The starting design was an 83-residue helical minibinder that lay with its second and third helices against a helical face of the target, a LAGLIDADG homing endonuclease domain-containing protein from Actinomycetota.

Target sequence: MALKLELSDERLLGELMNALARHGCLADRVAPNACRIVYPRAWTAREAQLELRFFVRAWQANHPGVQAVLSRYGPGPRVFSQRGIC

Starting design: SREEKERARKYLRELQEFLKQIKSSDFDVAYAKEGFKLTLEDIDELSIEELRRIARRLFRRLLRKAPPEFRPEIRRIKRKVLA

In silico complex, binder last:
Amino acid sequence: MALKLELSDERLLGELMNALARHGCLADRVAPNACRIVYPRAWTAREAQLELRFFVRAWQANHPGVQAVLSRYGPGPRVFSQRGIC
Amino acid sequence: SREEKERARKYLRELQEFLKQIKSSDFDVAYAKEGFKLTLEDIDELSIEELRRIARRLFRRLLRKAPPEFRPEIRRIKRKVLA
């Protein structure tokens, strides 16, 4: 299972990816405002989800007004993540 | 084991109360505070090995950046959590 971080401000994605790398998580850009996260193999998926929640909380504290959303990344159904204007 | 996790829970709760005294905007201190809070909330879902790995990383961040006057007590609690 892979994880994704999405930002409300795409201009900060590069900074986010650099911060993730400094904290041991590599990231690949998958959209202008989003990256897929690769975490250390020694971490379980549960451990990774927790550590990234820690990261998001601390990072948002230093970037007021910016929303960062952690979610599952994969090729699964896109209904709820692709639900557009009705 | 159950006993090891219950001891860790006890000392992590003690740490949470102690950390309220630390007034810092430092990223690593904030990361550790949120980390210990969230870890304690999910502790029953973690193995003891997962818990110890997470705690070691959080203590490392905290001890690097916490004001020096708080470090002795943080170290004391760390030893209890990880023993």
């Amino acid at each position: 299972m892979a994880l994704k971080l999405e930002l409300s401000d795409e201009r900060l994605l590069g900074e986010l990816m650099n911060a993730l790398a400094r904290h041991g998580c590599l990231a690949d850009r998958v959209a202008p405002n989003a990256c897929r996260i690769v975490y250390p193999r020694a971490w379980t998926a549960r451990e990774a989800q927790l550590e990234l929640r820690f990261f998001v909380r601390a990072w948002q504290a230093n970037h007021p007004g910016v929303q960062a959303v952690l979610s599952r990344y994969g090729p699964g159904p896109r209904v709820f993540s692709q639900r557009g204007i009705c | 084991s159950r006993e090891e996790k219950e001891r860790a829970r006890k000392y992590l709760r003690e740490l949470q109360e102690f950390l309220k005294q630390i007034k810092s905007s430092d990223f690593d201190v904030a990361y550790a505070k949120e980390g210990f809070k969230l870890t304690l909330e999910d502790i029953d879902e973690l193995s003891i090995e997962e818990l110890r790995r997470i705690a070691r990383r959080l203590f490392r961040r905290l001890l690097r950046k916490a004001p020096p006057e708080f470090r002795p007590e943080i170290r004391r609690i760390k030893r209890k959590v990880l023993a």

All structures and outcomes here were predicted computationally, and none was tested by experiment.

The binder's Y31, L38, I54 and L58 gathered around target F54, while binder F27 rested against target H23, F55, A58 and W59. Salt bridges bordered this patch: binder E34, D42 and E50 paired with target R57, R53 and R46, respectively. The binder had an R53 and an R57 of its own, both paired with target E47.

## Variant 1: G35W

G35W was predicted to destabilize the complex severely. Binder G35, in the second helix, had only grazed target F54, and with tryptophan there no reliable binding pose emerged. The glycine probably allowed a close approach that left little room for an indole ring.

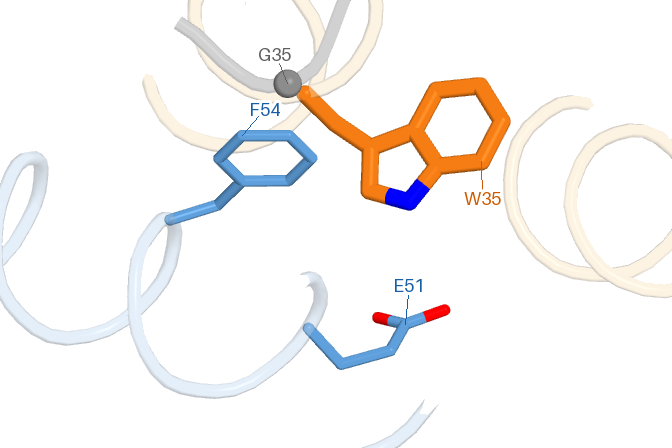
G35W is shown beside target E51 and F54, with the old side chain in gray, the new one in orange and target residues in blue. Throughout, dashed lines are the polar contacts of just the one model drawn; a bond that most other predictions lack is treated as absent in the text.

## Variant 2: F27N and E45W

Predicted affinity fell sharply with F27N and E45W, and the binder could not be placed with confidence. The first edit took an aromatic ring away from the target's F55, A58 and W59. The second added bulk at the far end of the same helix, where the binder's backbone had hydrogen-bonded to target R46. Either could have been responsible.

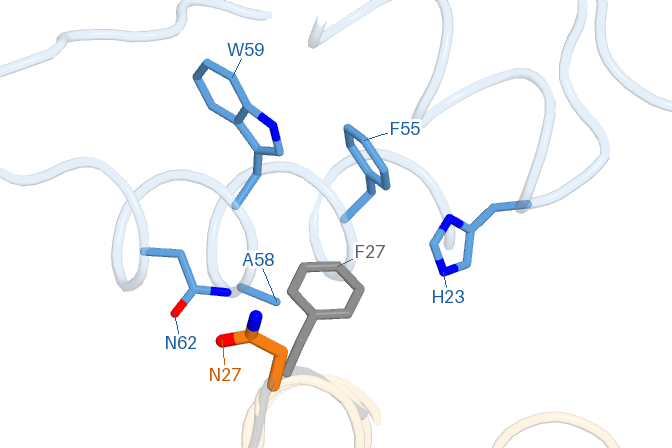
F27N is shown with target H23, F55, A58, W59 and N62, the variant overlaid on the earlier pose.

## Variant 3: Y31I

Y31I left predicted affinity about the same, and the starting design was retained. The tyrosine had hydrogen-bonded to target E51 and touched target F54, F55 and A58, of which isoleucine kept only A58. Binder E34 also lost its salt bridge to target R57. The contacts did not explain why these losses cost so little.

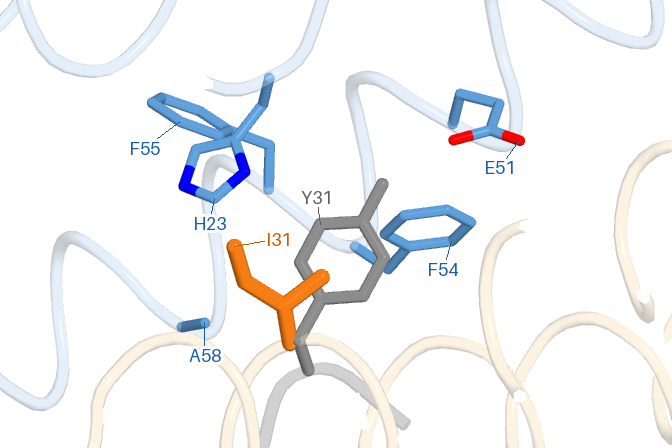
Y31I is shown among target H23, E51, F54, F55 and A58.

## Variant 4: S25H and R57F

Together, S25H and R57F were predicted to destabilize the complex greatly, leaving no dependable pose. Binder S25 sat in a loop without a lasting target contact, whereas binder R57, in the third helix, had leaned on target W43 and paired with target E47 and E51. Removing a positive charge beside two carboxylates seemed the likelier cause, though the edits were not separated.

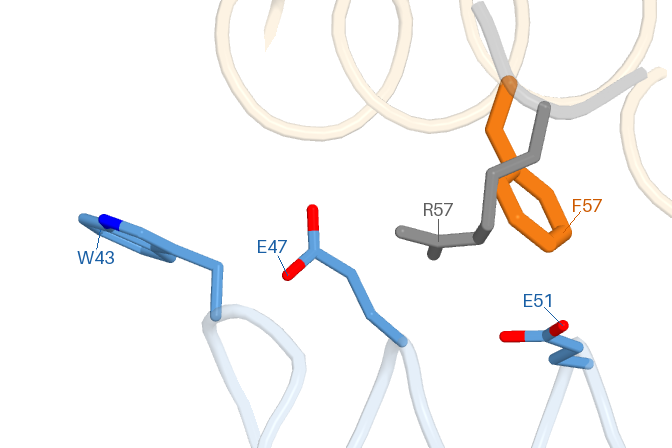
R57F is shown next to target W43, E47 and E51.

## Variant 5: D42E and P67N

With D42E and P67N, predicted affinity rose, and this variant became the best design so far. Binder E42 touched target L50 and paired with target R53 just as the aspartate had, and binder loop position 67 made no steady contact before or after. Glutamate generally suits a helix better than aspartate, which may have helped, but the contacts revealed no reason for the gain.

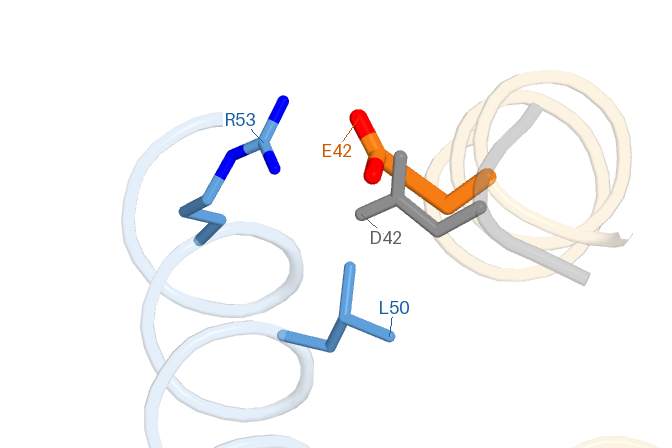
D42E is shown with target L50 and R53.

## Variant 6: R57K

R57K made no appreciable difference to predicted affinity and was not kept. Lysine preserved the salt bridge to target E51 but gave up target E47 and W43, and binder Y31 lost its hydrogen bonds to target E51. A positive charge near that glutamate may have been enough at this position.

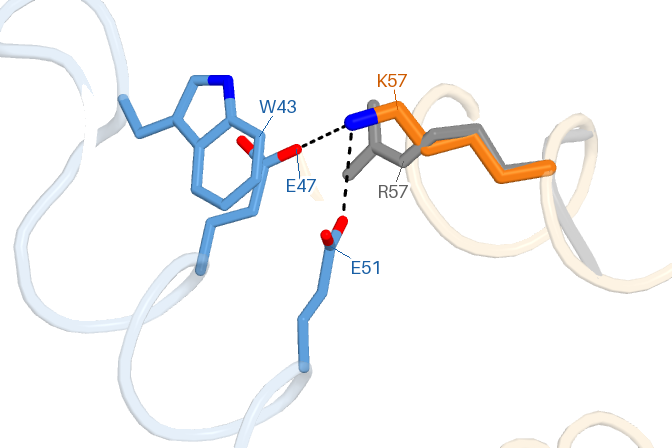
R57K is shown with target W43, E47 and E51, the old binder overlaid on the new pose.

## Variant 7: E42Y and A55V

The pair E42Y and A55V was predicted to stabilize the complex, and both edits were carried forward. Binder position 42 gave up target L50 and R53 for a loop near the target's C terminus, where the tyrosine lay against Q82 and I85 and hydrogen-bonded to the backbone of R83. Binder E45 joined in, touching target F80 and hydrogen-bonding to target S81. Binder position 55 had no steady target contact either way, so the newly engaged loop was the more plausible explanation, although a contribution from valine could not be excluded.

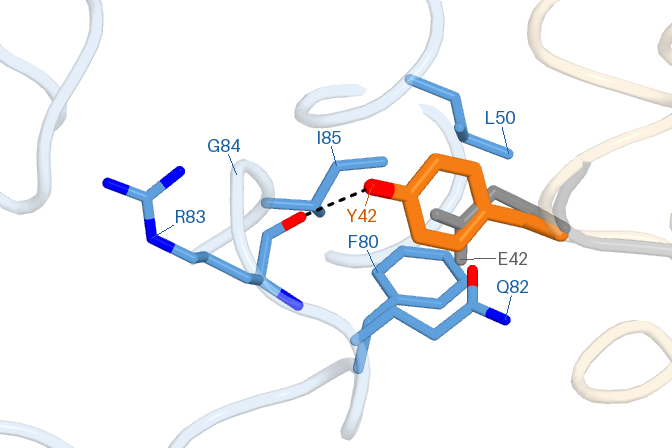
E42Y is shown with target L50, F80 and Q82 through I85, the old binder overlaid on the new pose.

## Variant 8: G35W and Y42M

Combining G35W with Y42M made predicted affinity fall steeply. This time the tryptophan found a place against target H23, E51, F54 and F55, but the binder shifted and its F27 came away from target F55 and A58. Methionine contacted target L50, R53 and F54 instead of the loop. The new contacts apparently could not repay the losses at both ends of the helix.

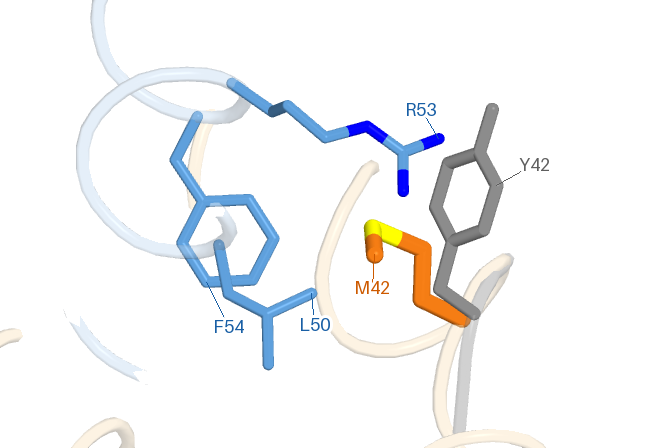
Y42M is shown with target L50, R53 and F54, the old binder overlaid on the new pose.

## Variant 9: L38D and R57N

L38D with R57N was predicted to destabilize the complex strongly. Binder L38 had nestled against target R53, F54 and R57. Aspartate formed salt bridges with both arginines, but also put a charge against the phenylalanine, probably at a cost in desolvation. At binder position 57, the salt bridge to target E51 became a hydrogen bond. Elsewhere, binder E34 lost its salt bridge and binder Y42 let go of target Q82 and R83.

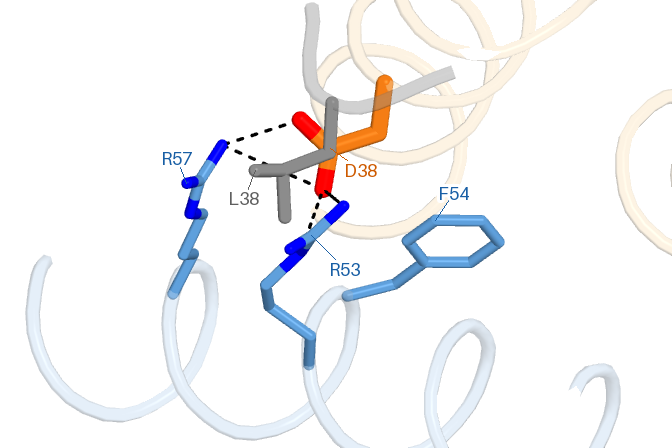
L38D is shown against target R53, F54 and R57.

## Variant 10: Y31W

Predicted affinity fell with Y31W alone. Tryptophan still covered target H23, F54 and F55, but lacked the tyrosine's hydrogen bonds to target H23 and E51. Binder A30 lost target A58, and binder Y42 lost target Q82 and R83. Since isoleucine had earlier shed hydrogen bonds without a clear penalty, the larger ring may have hurt mainly by disturbing how the helix sat.

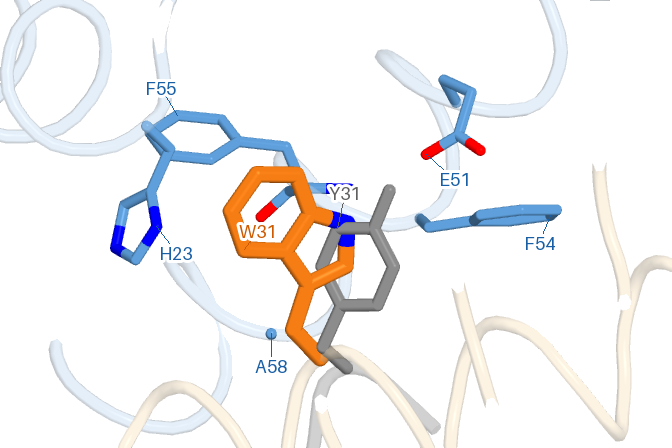
Y31W is shown among target H23, E51, F54, F55 and A58.

## Variant 11: E45G and L58A

E45G and L58A brought a large fall in predicted affinity. Binder E45 had lain against target F80 and S81 and hydrogen-bonded to target S81 and Q82, whereas glycine kept only the backbone bond to target R46. Alanine at binder position 58 no longer reached target F54. Both the loop contact and the hydrophobic center were thinned, so the damage could not be assigned to one edit.

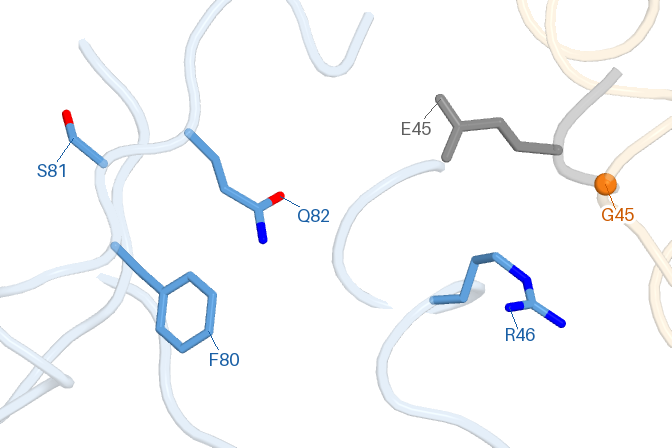
E45G is shown with target R46, F80, S81 and Q82.

## Variant 12: Y31A and E45G

Pairing Y31A with E45G was also predicted to destabilize the complex greatly. Alanine merely brushed target F54 and A58, where tyrosine had supplied a broad ring and hydrogen bonds. Glycine again offered nothing to the target loop, and binder Y42 lost target Q82 and R83. Binder positions 42 and 45, about a helical turn apart, seemed to hold that loop jointly.

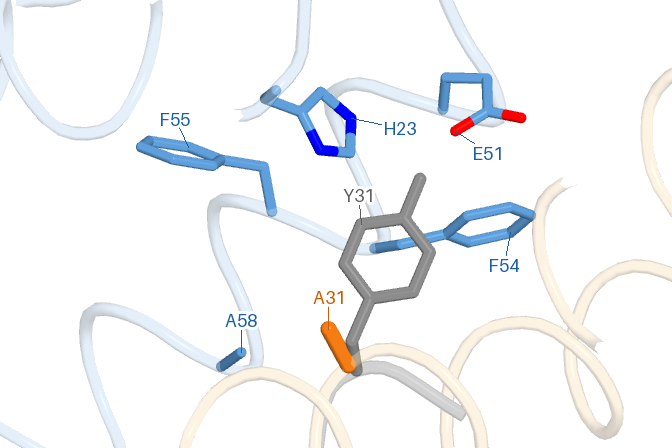
Y31A is shown among target H23, E51, F54, F55 and A58.

## Variant 13: F27N

On its own, F27N sent predicted affinity far down. Asparagine made a hydrogen bond to target N62 but abandoned the ring's contacts with target F55 and A58, and binder A30, Y31 and Y42 each lost a contact as well. This single edit suggested that a small polar group could not replace hydrophobic coverage at this end of the site.

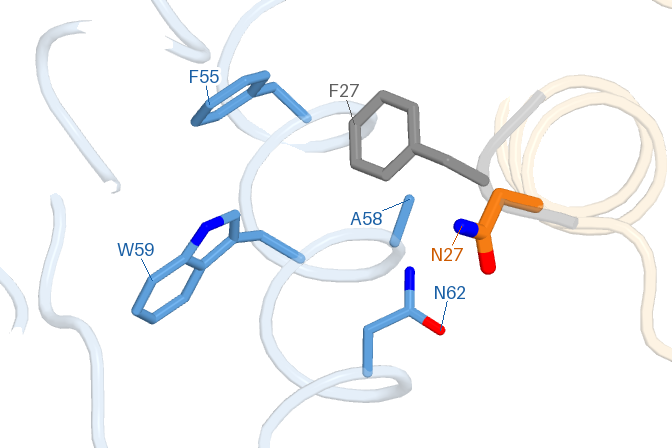
F27N is shown with target F55, A58, W59 and N62.

## Variant 14: E45H and E50G

Predicted affinity fell when E45H was combined with E50G. Histidine kept the backbone bond to target R46 but none of the loop contacts, and binder Y42 moved from the loop to target L50 and R53. Glycine at binder position 50, in the third helix, removed a salt bridge to target R46. The loss of either glutamate could have contributed.

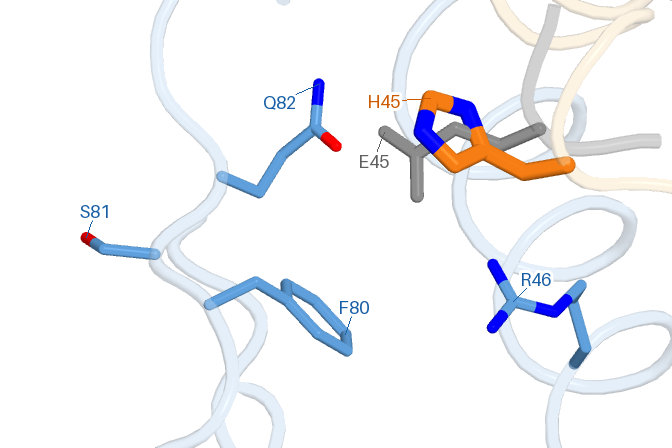
E45H is shown with target R46, F80, S81 and Q82.

## Variant 15: A30I

A30I was predicted to stabilize the complex substantially, giving a new best design so far. The alanine, in the binder's second helix, had touched only target A58, while isoleucine spanned target A58 and A61. These small residues presented a shallow nonpolar surface, which the larger side chain probably buried more fully, and no other contact was lost.

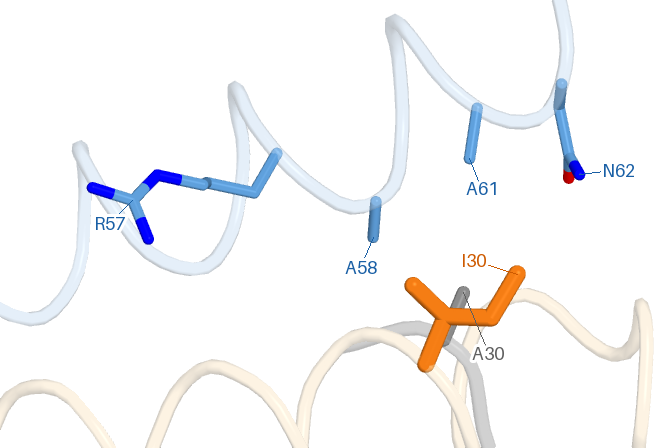
A30I is shown against target R57, A58, A61 and N62.

## Variant 16: I30F and E45L

With I30F and E45L, predicted affinity fell markedly. Phenylalanine reached the same two target alanines as isoleucine. Leucine, however, made none of the glutamate's contacts with target F80, S81 and Q82, and binder Y42 lost target F80 and Q82. That pointed to the missing hydrogen-bond acceptor at binder position 45, without clearing the phenylalanine.

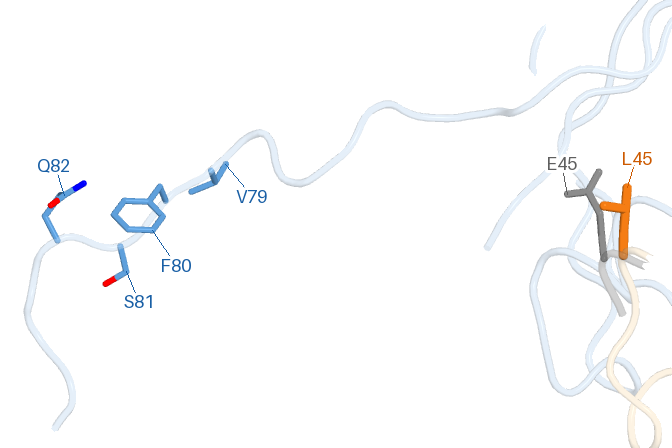
E45L is shown beside target V79, F80, S81 and Q82.

## Variant 17: Y31I and E45A

Y31I and E45A were predicted to destabilize the complex severely. Isoleucine touched target H23 and A58 but lost target E51, F54 and F55, while alanine made no contact with the target loop. Binder I30 also slipped off target A61. The earlier tolerance of Y31I cast suspicion on E45A, although the tyrosine might have mattered more in this later interface.

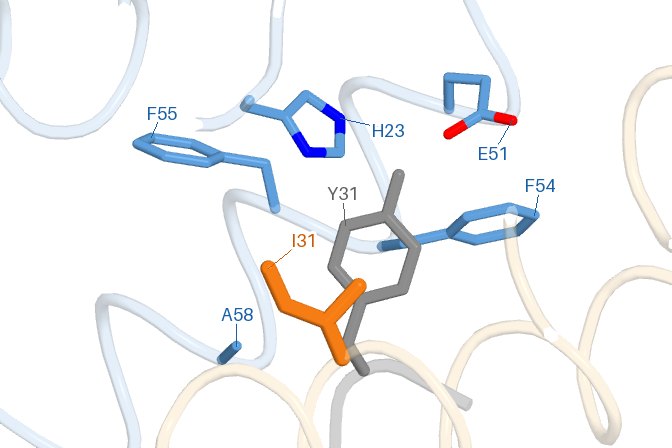
Y31I is shown with target H23, E51, F54, F55 and A58.

## Variant 18: L38V

L38V produced a steep fall in predicted affinity. Valine touched the same target residues as leucine, R53, F54 and R57, so the local contacts did not explain the size of the effect. Farther along, binder Y42 and E45 lost part of their hold on the target loop. A shorter, beta-branched side chain may have filled the space less well or subtly altered the helix.

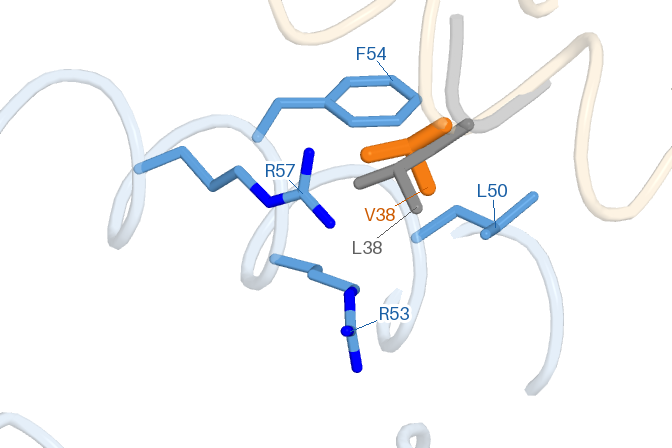
L38V is shown with target L50, R53, F54 and R57.

## Variant 19: I30A and N67P

The reversions I30A and N67P were predicted to destabilize the complex greatly. Alanine kept target A58 but lost target A61, and binder E50 lost its packing against target T44 and R46. Binder position 67 still had no steady target contact. The result mirrored the gain from A30I alone, so losing the isoleucine was probably the main cause, with proline's share unresolved.

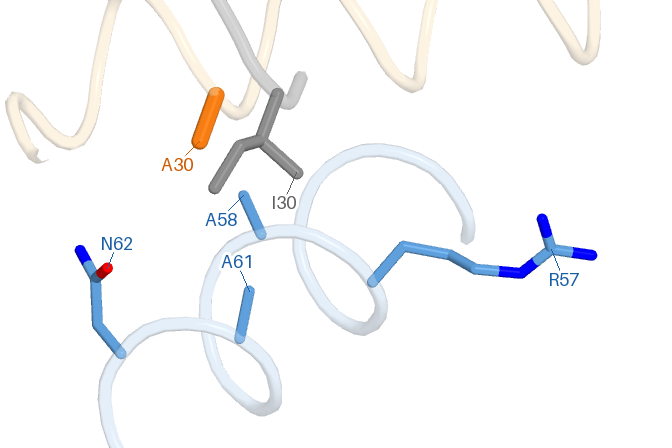
I30A is shown against target R57, A58, A61 and N62.

## The final design

The best design overall was variant 15, which carried A30I, D42Y, A55V and P67N and had a far higher predicted affinity than the start.

Final design: SREEKERARKYLRELQEFLKQIKSSDFDVIYAKEGFKLTLEYIDELSIEELRRIVRRLFRRLLRKANPEFRPEIRRIKRKVLA

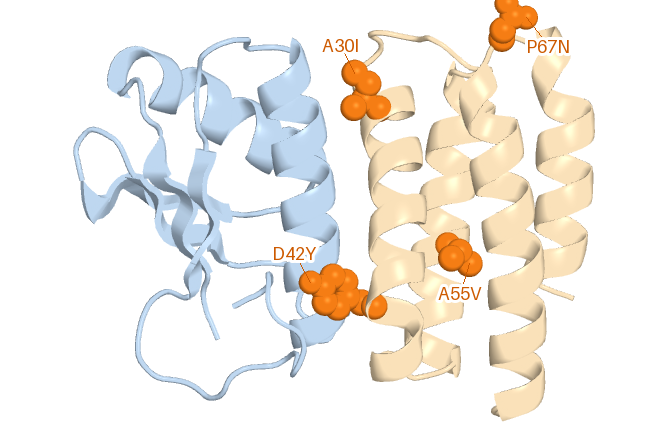
The whole final complex is shown with the target in pale blue, the binder in pale orange and side chains that differ from the start as orange spheres.

The predictions favored a binder that covered the target helix from F54 to A61 with well-fitted, largely nonpolar side chains. Single edits gave the clearest support to phenylalanine over asparagine at binder position 27, isoleucine over alanine at 30 and leucine over valine at 38. Tyrosine suited binder position 31 better than tryptophan, although isoleucine was tolerated in the starting design. Binder I54 and L58 completed the cluster around target F54.

Around that center, the predictions favored binder Y42 and E45 holding the target's F80 to I85 loop through packing and hydrogen bonds, a positive residue at binder position 57 facing target E51, and acidic binder residues facing target R46 and R57. These preferences were less certain, resting mostly on paired edits and modelled contacts. The changes to avoid, by the same predictions, were tryptophan in place of binder G35, small polar or charged groups on the hydrophobic patch, and replacements of binder E45 that released the target loop.